Designing a minibinder against a phosphoglycolate phosphatase

A protein surface that mixes greasy side chains with acids, bases and amides sets a difficult chemical problem: a partner must cover the nonpolar parts while making up for the water it strips from the polar ones. Here that surface belongs to phosphoglycolate phosphatase from Hydrogenothermaceae, and the partner is a 63-residue minibinder with two helices. All structures and binding outcomes here are computed predictions, and none has been measured.

Target sequence: MRHLELYIFDLDGTLLDSGKDIALAANYAFEKLNLKTFSEEEIISKVGYGAKKLIEDLIPEYPQEIKDKALEYFKEFYYSNPVIYSKLYDGAEETLKKLKELSKKVAVVTNKYEALSTEILKKLNVIDYIDLVVGADTTSEKKPHPLPVFYTLEKLKSDKDKSIIIGDSETDVLTGKNAGIKTALVLQGYGNKDLALSLNPDYVLDSLKFI

Starting binder: SLKEQLKEMSKRLDSIWDRGDPYRKGSPSKDNLKKFKELMQQYQDLSKEYYIVYMAYMEELRQ

Computed backbone of the complex, before any changes:
């Protein structure tokens, strides 16, 4: 890991402990539509592929019009309330500071919308450690498609062979494998660890502190 | 054009991805996981070509 130059972090479940705020936004949307709500645990178990997929997985029995409206209310609430309970995982700020001090390039590549991601990072006072934020809407494709990584490599003028993606779920391991860069799985957050491990990440870390 | 090649390759990547979802029918099975990994190898092979064309296209735009 010592000779790496670009560190690409996932946001939800990796840098950001955001499960409560995601659940609050989802249940707000369902209440607005007079639908049943879900436990925080049920909602968090479906995080990783973006808000649209999350809504579709929680209410698959409903028509697309209802899913689309739920996504609209979800976004409305979350953009108005970007940080209620969200906080950084232990070691996240320390690791970002260390990478900055070592003159490494740092990006966030997330299936969360770019503007929301940037606002959250500003409110948590870590945006200045991050050279680029790539959200679900920044390019024409999202994780696990490799384009968000290729975009990052191009924007930050970085070599694939000196780059790593770090995340908590199979989505990030897949993205890194698809892009041909090194992968690190962090054993925290929300991802399905069994599937992620089966994809043979290059590194498995108990926390961000070991970067 | 390089831009058109990228669009075509993205369609091919999407097609491979749509066939390979290990959760398509609920919980993953051993057979579904094997099929998923085989399709993801095809995906990753095409992604190597995509990267080469993408970086060439970005170089073209800089000129």
């Amino acid at each position: 890991m010592r000779h790496l130059e670009l560190y690409i972090f996932d946001l939800d479940g990796t840098l950001l402990d955001s499960g409560k705020d995601i659940a609050l936004a989802a249940n707000y949307a369902f209440e607005k539509l007079n639908l049943k709500t879900f436990s925080e645990e049920e909602i968090i178990s479906k995080v990783g592929y973006g808000a649209k997929k999350l809504i579709e997985d929680l209410i698959p029995e409903y028509p697309q019009e209802i899913k689309d409206k739920a996504l609209e209310y979800f976004k409305e609430f979350y953009y108005s309330n970007p940080v209620i309970y969200s906080k950084l995982y232990d070691g996240a700020e320390e690791t970002l500071k260390k990478l900055k001090e070592l003159s490494k390039k740092v990006a966030v590549v997330t299936n969360k919308y770019e503007a929301l991601s940037t606002e959250i990072l500003k409110k948590l006072n870590v945006i200045d450690y991050i050279d680029l934020v790539v959200g679900a809407d920044t390019t024409s494709e999202k994780k696990p498609h490799p384009l968000p990584v290729f975009y990052t490599l191009e924007k930050l003028k970085s070599d694939k062979d000196k780059s790593i993606i770090i995340g908590d779920s199979e989505t990030d391991v897949l993205t890194g494998k698809n892009a041909g860069i090194k992968t690190a799985l962090v054993l925290q957050g929300y991802g399905n660890k069994d599937l992620a491990l089966s994809l043979n990440p290059d590194y498995v870390l108990d926390s961000l502190k070991f970067i | 054009s390089l831009k058109e090649q990228l669009k075509e390759m993205s369609k091919r990547l999407d097609s491979i991805w749509d066939r390979g979802d290990p959760y398509r029918k609920g919980s993953p099975s051993k057979d579904n996981l094997k099929k998923f990994k085989e399709l993801m190898q095809q995906y990753q092979d095409l992604s190597k070509e995509y990267y080469i064309v993408y970086m060439a296209y970005m170089e073209e735009l800089r000129q």

Each trial makes substitutions in the binder and is compared with the parent sequence, the best design up to that point.

What does W17V+Y43F do? The modelled interface deteriorates sharply. In the first helix, binder Trp17 lies against target Pro144 and Leu174, but valine reaches only the proline. In the second, Phe43 keeps the tyrosine's contacts and adds target His145, while binder Gln44 loses its hydrogen bond to target Asn178. Reduced nonpolar cover is a plausible cause, though either substitution could contribute.

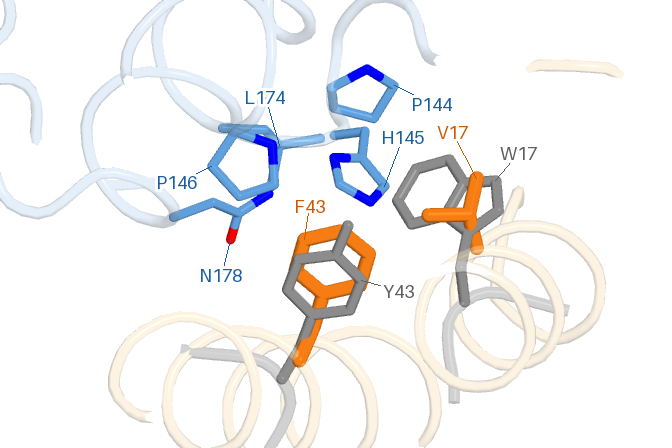
W17V+Y43F near target Pro144, His145, Leu174 and Asn178, with old side chains gray, new ones orange and target residues blue. Only one of the repeated predictions is pictured each time, with dashes for its possible hydrogen bonds; a bond that most other predictions lack is treated as absent in the text.

How does K37I+M40L fare? The modelled interface holds about level, so the parent sequence stays. On the second helix, isoleucine gives up Lys37's hydrogen bond to the backbone of target Ser198, while Leu40 settles against target Leu174, which methionine only grazed. The loss and gain may cancel, or both may be minor.

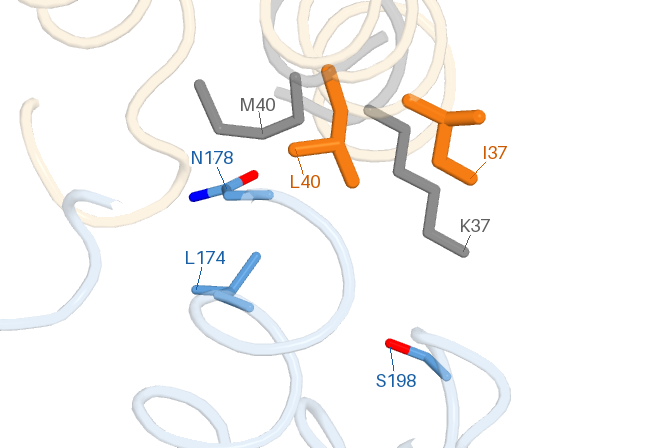
K37I+M40L beside target Leu174, Asn178 and Ser198.

What follows from D14E+F36M+S47L+Y50R? The modelled interface deteriorates badly, and the binder has no reliable placement. In the parent sequence, Phe36 covers target Leu174, Tyr50 rests on target His145 and Phe150, and Ser47 hydrogen-bonds to the backbone of target Asn178. Two rings go and the serine gives way to something bulkier, so no single cause can be identified.

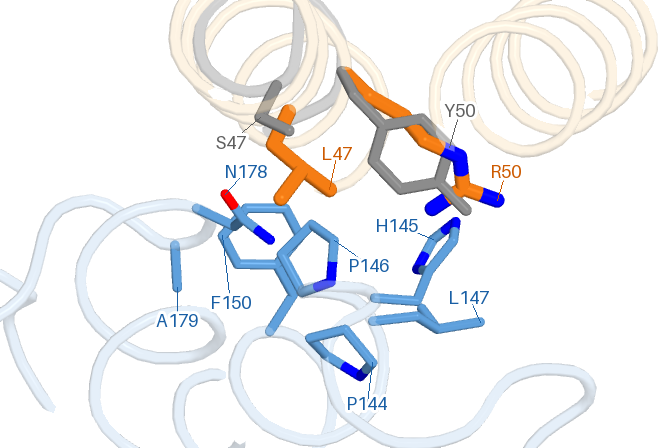
S47L and Y50R, overlaid on the parent's pose, near target His145, Pro146, Phe150 and Asn178.

Does Q44N make a difference? Yes, the modelled interface deteriorates greatly. Binder Gln44, midway along the second helix, lies against target Lys177 and Asn178 and hydrogen-bonds to the latter. Asparagine offers the same amide on a chain one carbon shorter and hardly meets either residue, which suggests that reach matters here.

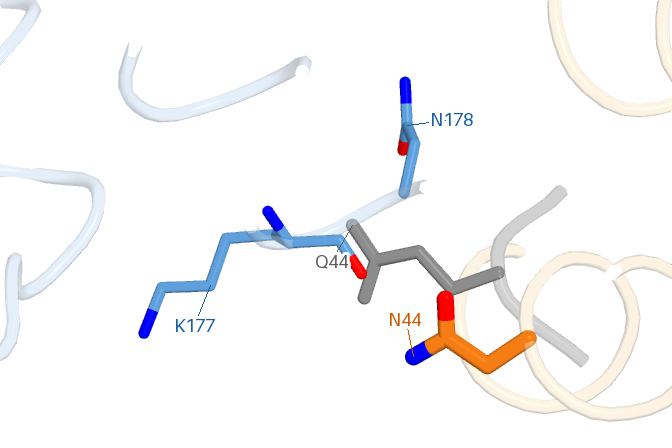
Q44N beside target Lys177 and Asn178.

What about S47D+M55N+M58K+R62T? Deterioration of the modelled interface is severe, with no dependable binding pose. Toward the parent's C-terminus, Met55 and Met58 touch target Glu154, and Arg62 forms a salt bridge with it. All are replaced, while Asp47 would put a negative charge near the target backbone at Asn178. Either region could be responsible.

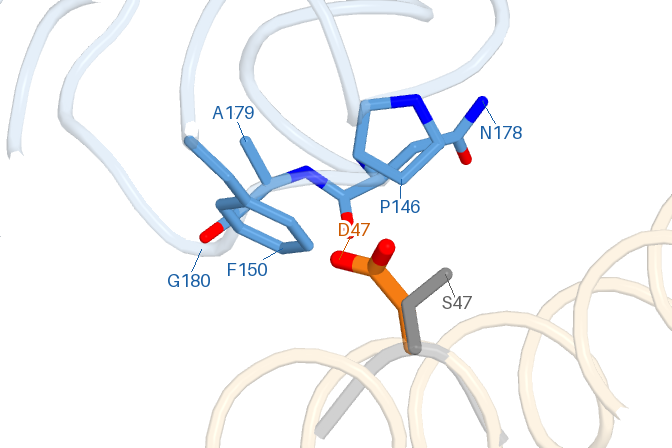
S47D, overlaid on the parent's pose, near target Pro146, Phe150 and Asn178.

What happens with Y54F? The modelled interface is essentially unchanged, and the substitution is not kept. Like the tyrosine, binder Phe54 sits against target Leu147, Phe150 and Tyr151, and it also touches Glu154. The ring apparently serves this largely nonpolar patch without needing a hydroxyl.

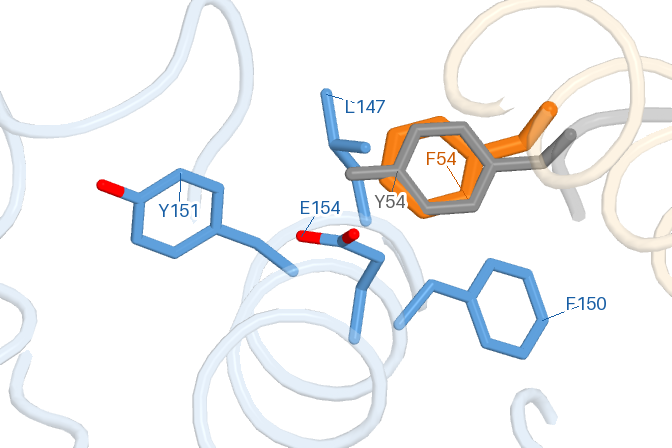
Y54F among target Leu147, Phe150, Tyr151 and Glu154.

And D14N? The modelled interface improves, and this variant becomes the parent sequence. Asp14, on the binder's first helix, holds a negative charge close to target Glu141. Asparagine is similar in size but neutral, and it donates a hydrogen bond to that glutamate, so a likely repulsion becomes an attraction. Binder Trp17 also gains contact with target Tyr49, and binder Asp21 forms a salt bridge with target Lys53.

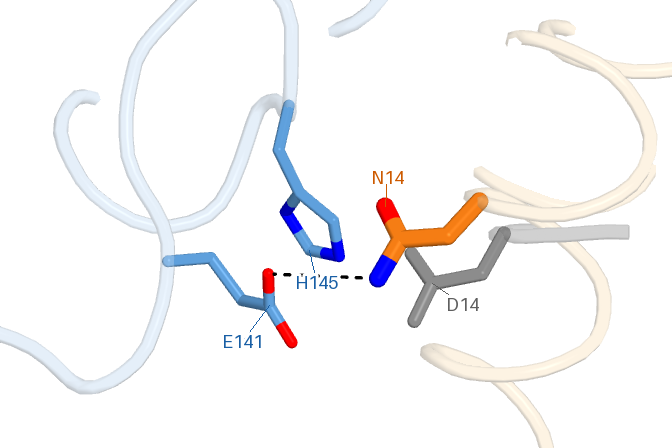
D14N beside target Glu141 and His145.

Where does L13F+K37P+M58L+R62E lead? The modelled interface deteriorates steeply. Binder Phe13 adds target Pro146 to the leucine's His145 contact, and Leu58 still touches target Glu154. However, Glu62 faces that acid with a like charge in place of a salt bridge, and Pro37 loses the bond to target Ser198 and may distort its helix. These are plausible penalties, but their shares are unknown.

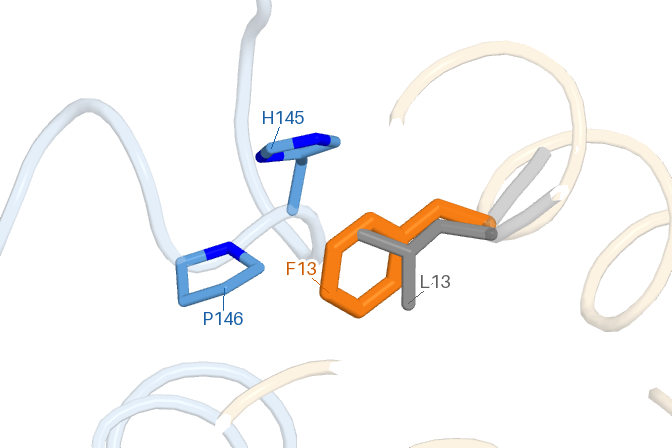
L13F beside target His145 and Pro146.

What does S47L do alone? The modelled interface deteriorates drastically, leaving no credible pose. In this parent sequence, Ser47 only brushes target Pro146, Phe150 and Asn178. It probably occupies a tight space where a branched leucine would hold the surfaces apart. This substitution may also have been enough to spoil the earlier combination containing it.

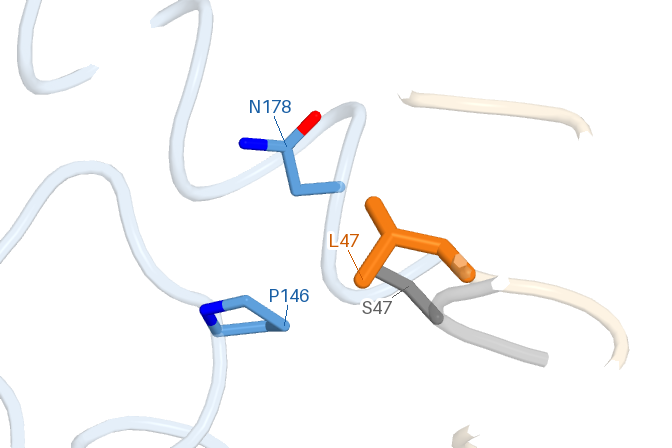
S47L beside target Pro146 and Asn178.

How does L13F+F36L compare? Again the modelled interface deteriorates heavily. Binder Phe13 touches target His145 and Pro146, but Leu36 loses the ring's contact with target Leu174 and only skims Leu195. The hydrogen bond from binder Asn14 to target Glu141 disappears too. Crowding at 13, a gap at 36, or both could explain this.

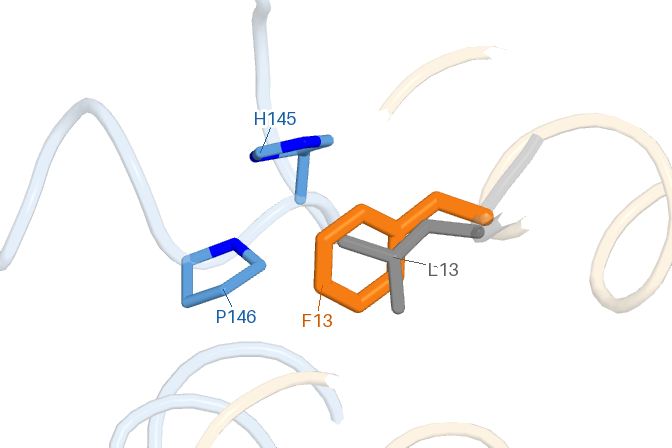
L13F next to target His145 and Pro146.

What is the effect of K37D? The modelled interface deteriorates. Aspartate cannot replace the lysine's hydrogen bond to the backbone of target Ser198, and the salt bridge between binder Asp21 and target Lys53 also goes. Isoleucine lost the same hydrogen bond with no net cost when paired with M40L, so the negative charge, or the lack of compensating packing, may matter as well.

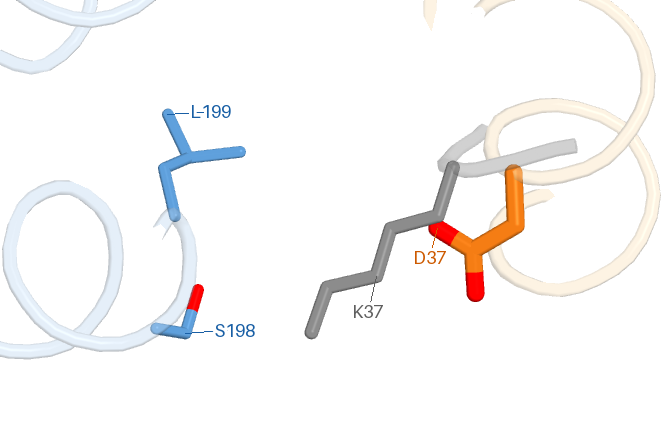
K37D near target Ser198 and Leu199.

What comes of L33Q+S47Y? A large deterioration of the modelled interface, with no trustworthy placement of the binder. Binder Leu33 has only glancing contact with target Leu195 and Ser198. A tyrosine at 47 is the likelier problem, given the result with leucine, though it is not tested alone.

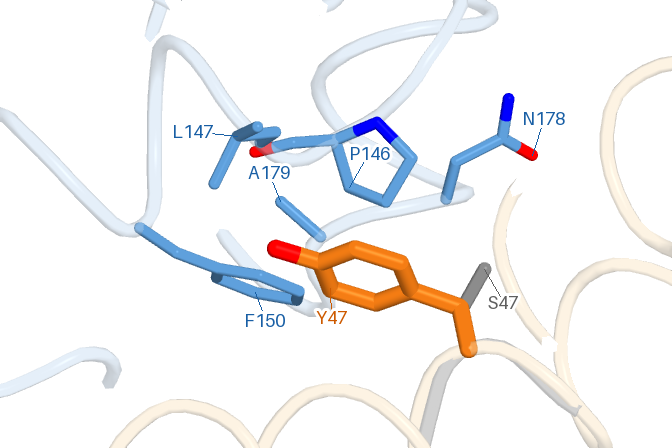
S47Y, overlaid on the parent's pose, near target Pro146, Phe150 and Asn178.

How does W17Y+D21N+Y43W+Y51E turn out? The modelled interface deteriorates by a wide margin. Binder Tyr17 keeps the tryptophan's partners and hydrogen-bonds to target Tyr49, and Glu51 gains a salt bridge with target Lys160. Meanwhile, Asn21 loses the bridge to target Lys53, and Trp43 shifts from target Pro146 toward Pro144 and Leu174. With gains and losses so mixed, the contacts do not explain the size of the drop.

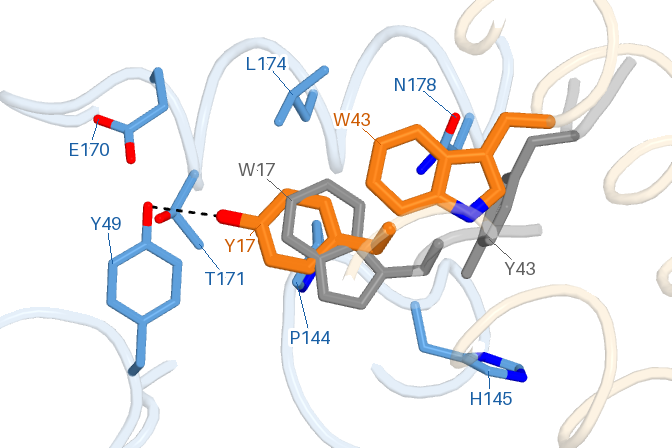
W17Y and Y43W near target Tyr49, Pro144, Leu174 and Asn178.

What does W17P change? The modelled interface deteriorates strongly. Binder Trp17 spans target Tyr49, Pro144 and Leu174, whereas proline makes no lasting contact and, lacking a backbone NH, may disturb the first helix. The salt bridge from binder Asp21 is lost too. The result fits a need for a large ring here, although helix damage could contribute.

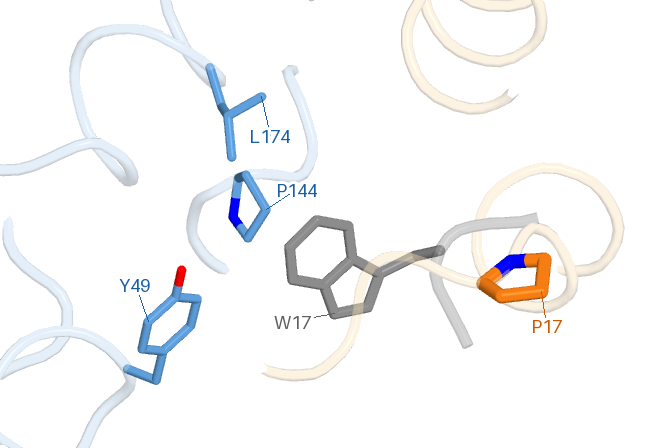
W17P near target Tyr49, Pro144 and Leu174.

What results from D31E+Q44R? The modelled interface improves, and both substitutions enter the parent sequence. Binder residue 31 has no stable target contact in either form. Arg44 stays against target Lys177 but drops the hydrogen bond to Asn178, while binder Tyr43 trades contact with target Pro146 for Pro144 and a hydrogen bond to the backbone of His145. Alongside Q44N, this suggests that length matters more at 44 than the amide, though neither substitution can be credited separately.

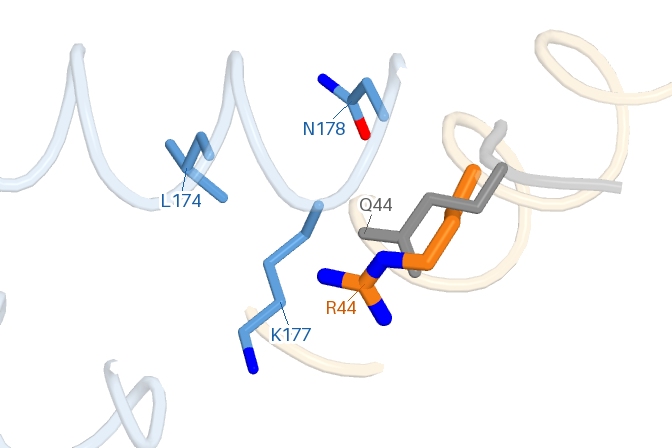
Q44R near target Leu174, Lys177 and Asn178.

What does M9K+I52V+Y54F+M55K bring? The modelled interface improves, and all four are carried forward. Binder positions 9 and 52 remain clear of the target, and Phe54 keeps the contacts with target Leu147 and Phe150. Lys55 forms a salt bridge with target Glu154, where this parent's methionine makes no consistent contact. That charge pair is the likeliest source of the gain, but the trial does not isolate it.

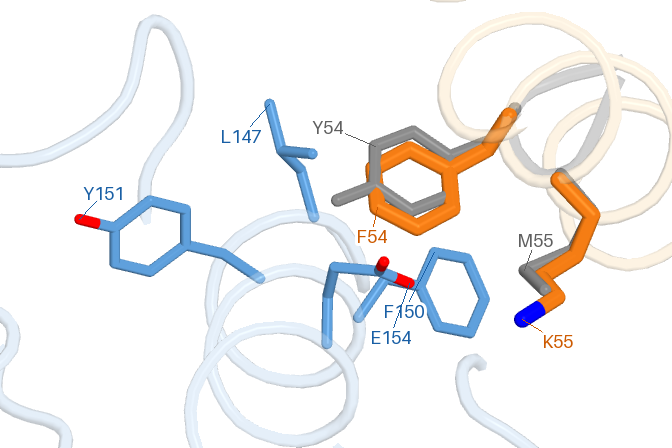
Y54F and M55K beside target Leu147, Phe150, Tyr151 and Glu154.

The best design overall is M9K+D14N+D31E+Q44R+I52V+Y54F+M55K. Its modelled interface is greatly improved over the start and is predicted with confidence.

Final binder: SLKEQLKEKSKRLNSIWDRGDPYRKGSPSKENLKKFKELMQQYRDLSKEYYVVFKAYMEELRQ

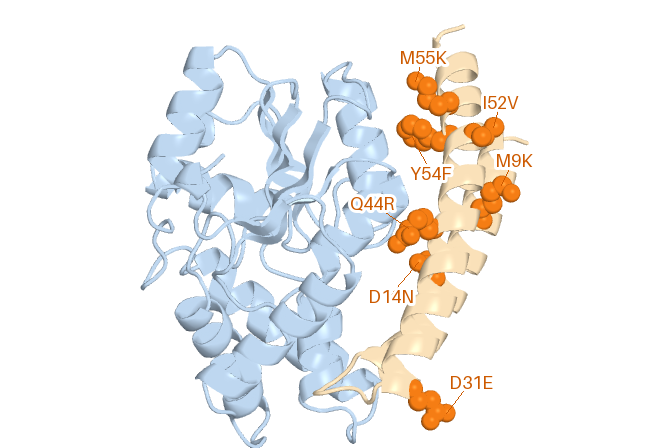
The final complex, with the target pale blue, the binder pale orange and side chains that differ from the start as orange spheres.

For this target, the predictions favor a core of aromatic binder residues: Trp17 across target Tyr49, Pro144 and Leu174, Phe36 on Leu174 and Leu195, Tyr43 by Pro144 and His145, and rings at 50, 51 and 54 around Phe150. Tyrosine and phenylalanine serve about equally at 54. Among these rings, binder position 47 is best left a small serine, and position 44 seems to need a long side chain that reaches target Lys177.

Around that core, the predictions favor matched polar groups: a neutral hydrogen-bond donor at binder position 14 for target Glu141, Asp21 for target Lys53, Lys37 for the target backbone at Ser198, and positive charges at 55 and 62 for target Glu154. They argue against bulk at 47, a shortened side chain at 44, an acid at 37 or facing either glutamate, and proline in the contacting helices. Shrinking the rings at 17 or 36 and enlarging Leu13 also look risky, though that evidence comes mostly from combined substitutions.